Mutations in a minibinder against a DUF4232 domain-containing protein

A lone phenylalanine marks the binding site on the target, a DUF4232 domain-containing protein from Embleya. It lies in a loop beside strands rich in alanine. The binder was a helical protein of 63 residues. All structures and outcomes here were computed from models of the interface rather than measured.

Target sequence: MTTPNASARPVGCPESGLRITAEEPDAAMGLRATSLTMVNCGDTTRTVTGYPGIRVLDAEQAALDVEIEPGAASILTMENFQAEPRPVTLRPGERAISAVAWRNTVTDGAGAARNGRYLDVAPLPGQSRQQIAIPGGIDLGNTRRLGMGPWHTAG

Starting binder sequence: DLKEFIKKLLKKGKYPKLSEEQMEKLMDEVKKEMKKVKFKSEKEKEDFIEDLVKILLMWLKFQ

This is the structural model for those sequences.
């Protein structure tokens, strides 16, 4: 028996009880970023510590060969601003926030540019992923790298 | 003055106040990114700084 997807639950709430959404990306020239919001839409308190589990999917929903970096040091050289993962406890209705960042850089000799359409995101690695269509796509250039932040309290 | 411009952006966007150390490091990153771009106008530069600061703050925790 396969695990039911979110269609078998209250509207939009995955089996995990943790629904993830993404904002439309912001851009500053070739730098791109979007925030991820994870809401506890279930009925029990949940605690997460760490980073989301992420894949980038193309328009055919196939996973792209993209390095997913905890932190974003190779994308933004801001070592002093790297957040340490801390436990985030979410009661029903509460939210956590993370972010992803990438560049659309194309460098000689690094192969063809890649374009994603979806982020496939789980609350933590190894958990069920949720497909999130990203308006305007994910223009990775040919660096094939995406940085992510740890979960933190939305406040 | 870059520092004053960023301070206005943070107030406008209702972002948390940064410590002096945090502000200095944010300005350093903005300056690094500005060196990579040849701006055609003062408006383009200001728009870039605003967009970049928004991204950097989204990425970073200031709590």
């Amino acid at each position: 028996m396969t695990t039911p997807n979110a269609s078998a639950r209250p509207v939009g709430c995955p089996e995990s009880g943790l629904r993830i959404t993404a904002e439309e990306p912001d851009a500053a020239m070739g730098l791109r970023a979007t925030s991820l919001t994870m809401v506890n839409c279930g009925d029990t308190t949940r605690t997460v510590t760490g980073y989301p589990g992420i894949r980038v999917l193309d328009a055919e929903q196939a996973a792209l060969d993209v390095e997913i970096e905890p932190g974003a040091a190779s994308i933004l050289t801001m070592e002093n601003f790297q957040a340490e993962p801390r436990p985030v406890t979410l009661r029903p209705g509460e939210r956590a926030i993370s972010a992803v960042a990438w560049r659309n850089t194309v460098t000689d000799g690094a192969g063809a540019a890649r374009n994603g359409r979806y982020l496939d995101v789980a609350p933590l690695p190894g958990q069920s992923r949720q497909q999130i269509a990203i308006p305007g796509g994910i223009d990775l250039g040919n660096t094939r790298r995406l940085g992510m932040g740890p979960w933190h309290t939305a406040g | 003055d870059l520092k004053e411009f960023i301070k206005k952006l943070l107030k406008k966007g209702k972002y948390p106040k940064l410590s002096e150390e945090q502000m200095e490091k944010l300005m350093d990153e903005v300056k690094k990114e500005m060196k990579k771009v040849k701006f055609k106008s003062e408006k383009e530069k200001e728009d870039f700084i605003e967009d970049l600061v928004k991204i950097l703050l989204m990425w970073l925790k200031f709590q």

Initially, the binder's second helix faced the target's M78, N80, F81 and R103, while its third helix lay across the strands. Each design was made from the best one so far, the incumbent, and compared with it.

K25D, in the second helix, did not alter the predicted association with the target. The lysine had rested against target N80 and F81, whereas the aspartate hydrogen-bonded to N80 and no longer reached F81. The polar contact may have offset the lost packing. The starting design remained the incumbent.

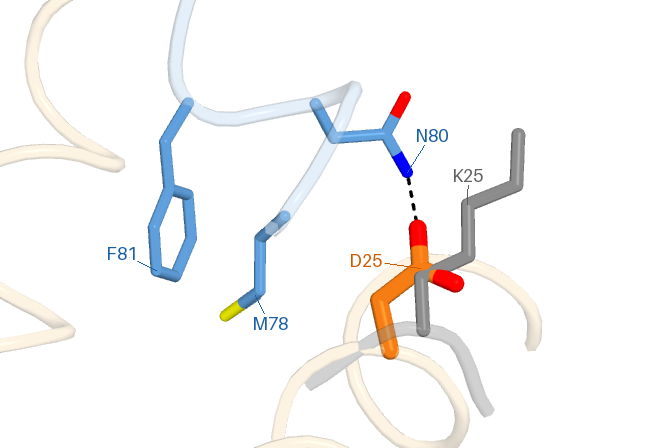
K25D near target M78, N80 and F81, with the old side chain in gray, the new one in orange and target residues in blue. Throughout, dashed lines are the polar contacts of just the one model drawn; the text counts only contacts that most of the models share.

Q22Y, in the same helix, kept predicted affinity at baseline. The glutamine had only grazed target F81, and the tyrosine made no consistent contact, suggesting a position too peripheral for an aromatic ring to help. The mutation was not kept.

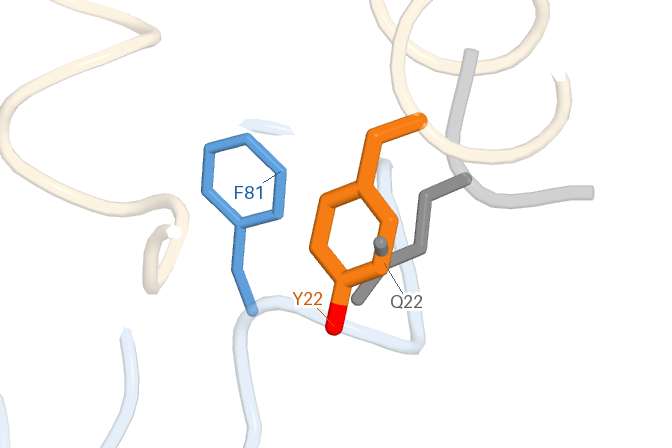
Q22Y with target F81.

Modelled binding after I55V, in the third helix, was weaker. The isoleucine had fitted among target D26, A27, L31 and A33, but with valine no reliable binding geometry emerged. Small alanine side chains leave space for a partner to fill, so losing even one carbon probably underfilled this patch. I55 was retained.

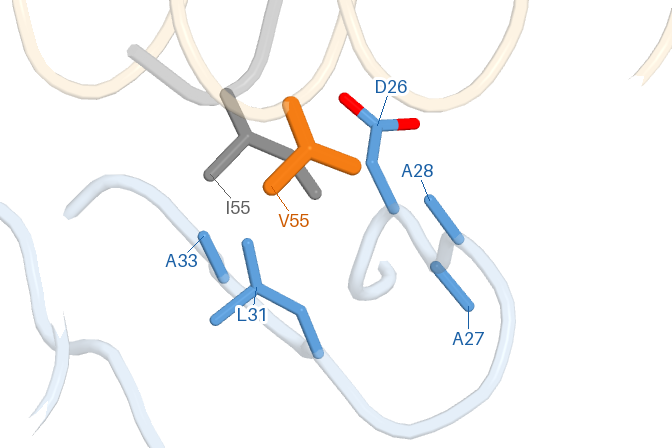
I55V with target D26, A27, A28, L31 and A33.

K32R, in the second helix, made the computed interaction neither stronger nor weaker. The lysine had scarcely reached target T77, while the arginine lay against it and hydrogen-bonded to its backbone. Elsewhere, binder F62 met target A99 and binder W59 left target V100. These changes brought no net benefit, and the lysine stayed.

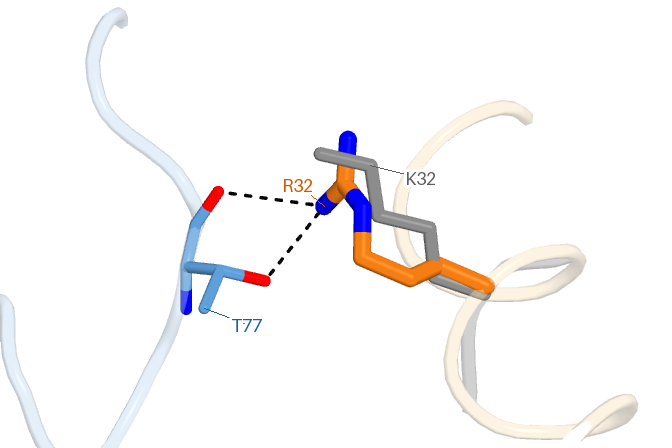
K32R with target T77.

With K61D, in the C-terminal loop, the binder's predicted hold on the target tightened. The lysine had leaned on target H152 but placed a positive charge near target R86. The aspartate kept the H152 contact, removed the like-charge pairing and hydrogen-bonded to target T153.

The binder's L60 backbone also formed a hydrogen bond to H152, and its Q63 settled against T153, although W59 lost contact with target V100. Relief of repulsion and a better-anchored tail were plausible causes of the gain. This design became the incumbent.

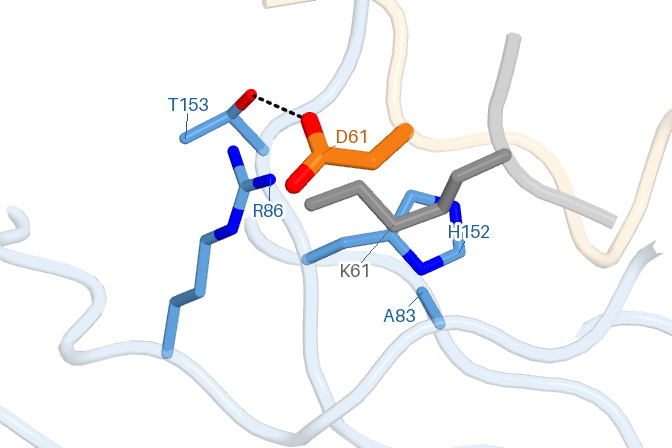
K61D with target A83, R86, H152 and T153.

M58I, in the third helix, weakened the predicted association. Methionine had stretched across target D26, A33, T34, S35 and A99, but isoleucine reached only A33 and T34. The tail also lost its contacts from L60 to target H152 and from Q63 to target T153. A shorter, branched side chain appeared unable to follow this strand surface, and M58 was retained.

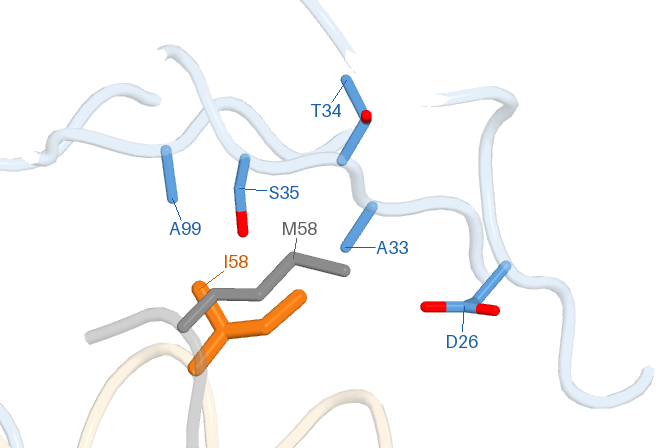
M58I with target D26, A33, T34, S35 and A99.

W59L, at the next position, left predicted affinity at baseline. The tryptophan had covered target A72, M78, F81, A99, A101, M148 and G149. Leucine kept M78 and F81, added A33 and made a backbone hydrogen bond to N80.

Nearby, binder L60 gained target M78, and binder K25 traded its packing on target N80 and F81 for a salt bridge to E79. Such rearrangements may have compensated for the smaller side chain. The incumbent kept its tryptophan.

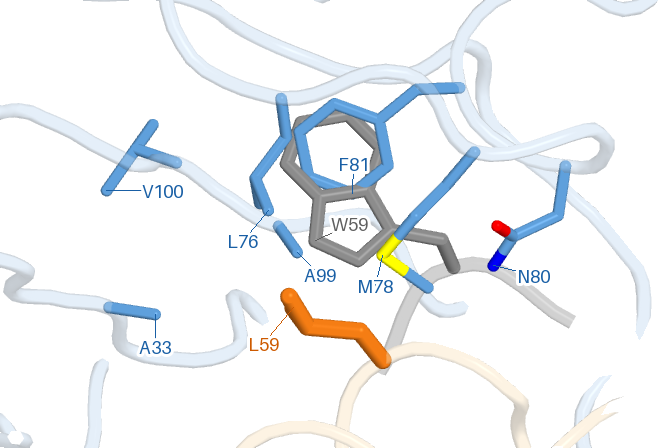
W59L with target A33, L76, M78, N80, F81, A99 and V100.

Modelled binding after L56W, also in the third helix, was much weaker. The leucine had sat against target F81, and the tryptophan variant could not be placed on the target with confidence. The bulky indole probably did not fit where the helix met the target loop. The mutation was discarded.

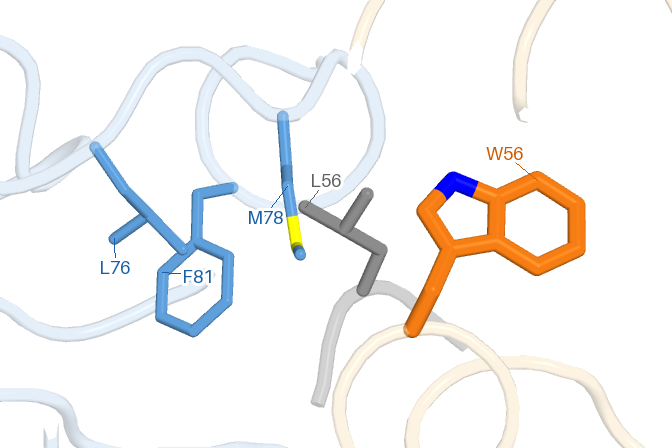
L56W with target L76, M78 and F81.

F48A, earlier in that helix, made the computed interaction weaker. The phenyl ring had covered target A28 and M29, which alanine only brushed. Binder L52 picked up contact with A28, but this apparently could not replace the ring's hydrophobic surface. F48 was retained.

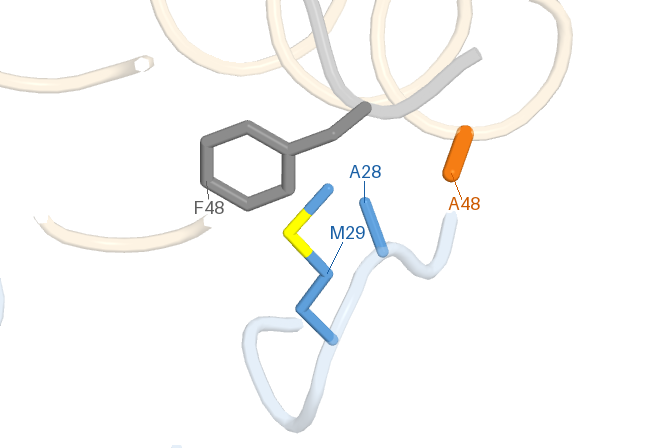
F48A with target A28 and M29.

With L26W, in the second helix, the predicted hold loosened sharply. The leucine had contacted target F81, whereas tryptophan yielded no dependable model of the complex. Crowding, either against F81 or within the binder, was a likely explanation. The incumbent was unchanged.

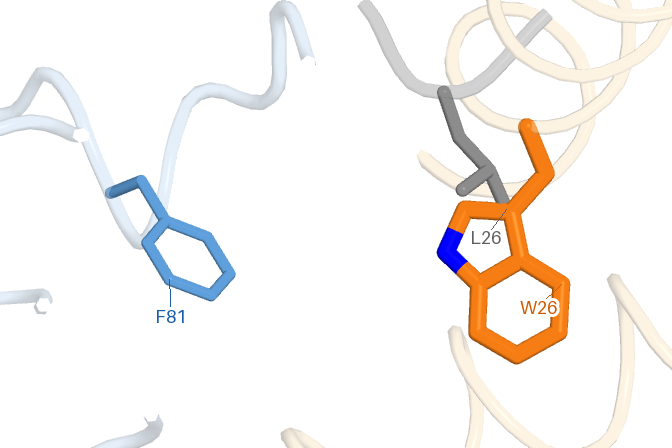
L26W with target F81.

K32G weakened the predicted association. In the incumbent, this lysine formed a salt bridge with target E79, while glycine had no stable contact. The hydrogen bond from the binder's L60 backbone to target H152 also disappeared. Since arginine had been tolerated earlier, the loss could reflect the missing positive side chain, glycine's tendency to destabilize helices, or both. K32 stayed.

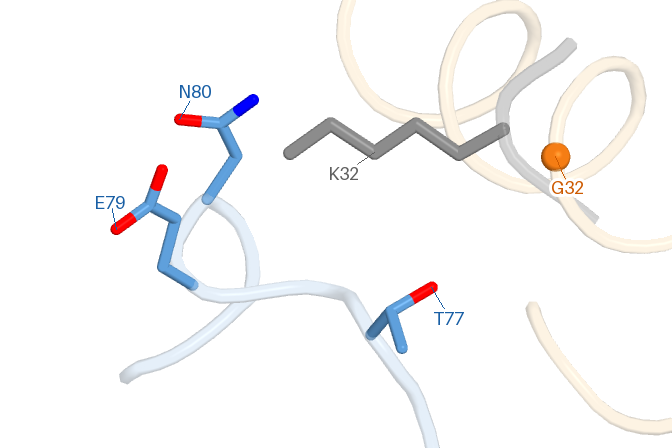
K32G with target T77, E79 and N80.

L26F lowered predicted affinity. Like the leucine, the phenylalanine lay against target F81, but the salt bridge between binder K32 and target E79 was lost. Together with the tryptophan result, this suggested that aromatic bulk at position 26 disturbed the seating of the helix, more severely with the larger ring. Leucine was kept.

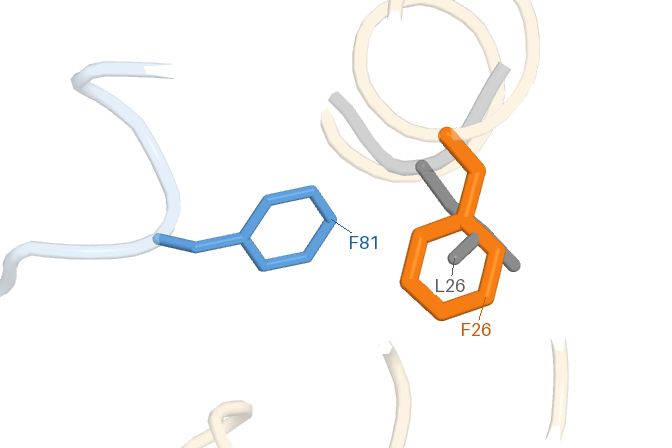
L26F with target F81.

Modelled binding after E33R, in the second helix, was far weaker. The glutamate had formed a salt bridge with target R103, and the arginine variant had no credible bound arrangement. The reversal presumably turned attraction into repulsion, in a region where binder K36 had also started out close to R103. E33 was retained.

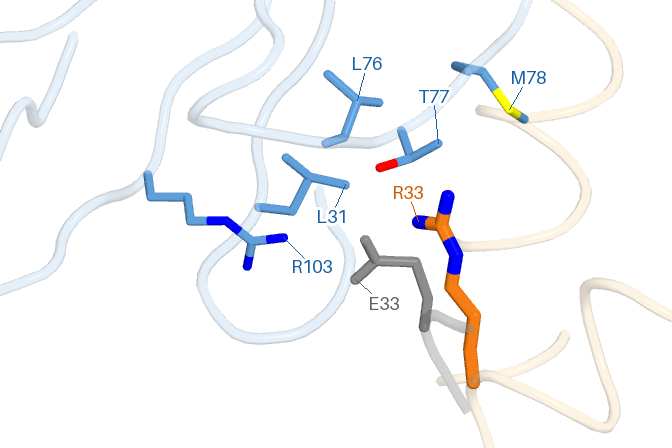
E33R with target L31, L76, T77, M78 and R103.

E29N, one turn earlier, made the computed interaction stronger. The glutamate had packed against target T77 and M78 and hydrogen-bonded to the T77 backbone, but its charge lay near target E79. The neutral asparagine preserved the packing and bonded to the M78 backbone instead.

Binder E33 now rested on T77 and hydrogen-bonded to both its side chain and its backbone. The gain probably came from removing repulsion while letting both residues engage the loop. This design, carrying K61D and E29N, became the incumbent.

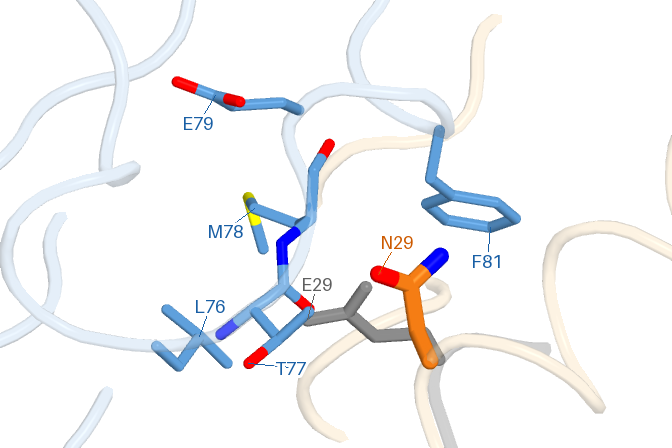
E29N with target L76, T77, M78, E79 and F81.

With M58I, now made in this new incumbent, the predicted hold loosened greatly. Methionine had spanned target D26, A33, T34, S35 and A99, with a backbone hydrogen bond to H152, whereas isoleucine touched only A33. Binder N29 and E33 also lost their packing on target T77, suggesting that a poor fit here shifted the second helix as well. M58 again stayed.

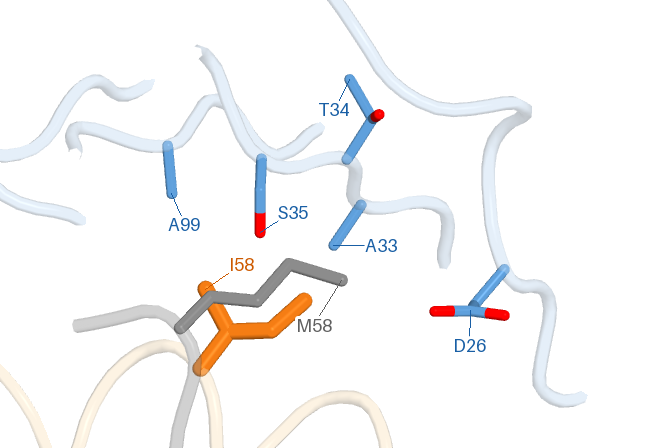
M58I with target D26, A33, T34, S35 and A99.

Q63N, at the C-terminus, did not alter the predicted association. The glutamine had made glancing contact with target R86 and T153, and the asparagine hydrogen-bonded to T153. A bond at a probably mobile chain end may have been worth little. The mutation was not kept.

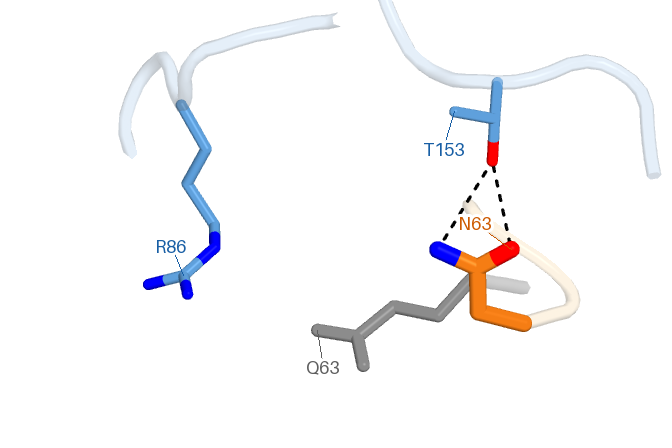
Q63N with target R86 and T153.

The best design overall combined K61D and E29N. Its interface was modelled with confidence, and it was predicted to bind far better than the starting design.

Final binder sequence: DLKEFIKKLLKKGKYPKLSEEQMEKLMDNVKKEMKKVKFKSEKEKEDFIEDLVKILLMWLDFQ

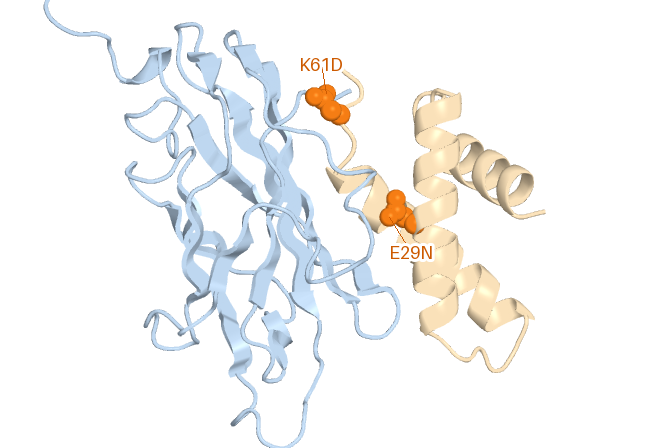
The whole final complex, with the target in pale blue, the binder in pale orange and side chains that differ from the start as orange spheres.

The predictions favored a closely fitted hydrophobic face on the binder's third helix: a large ring at position 48 over target A28 and M29, isoleucine at 55 by target A27, L31 and A33, and a long, flexible methionine at 58 across the strands. Shorter side chains were disfavored at each. Beside target F81, leucine suited binder positions 26 and 56, and the aromatic replacements tried there were best avoided. Position 59 accepted leucine as well as tryptophan, despite the ring's broad contacts.

Around this core, the predictions favored an acid at binder position 33 facing target R103, a neutral hydrogen-bonding side chain at 29 near target E79, and aspartate at 61 by target R86 and T153. Position 32 suited a long, basic residue rather than glycine, while the changes tried at 22, 25 and 63 made little difference. Both predicted gains came with the removal of a binder charge that had sat near a like charge on the target.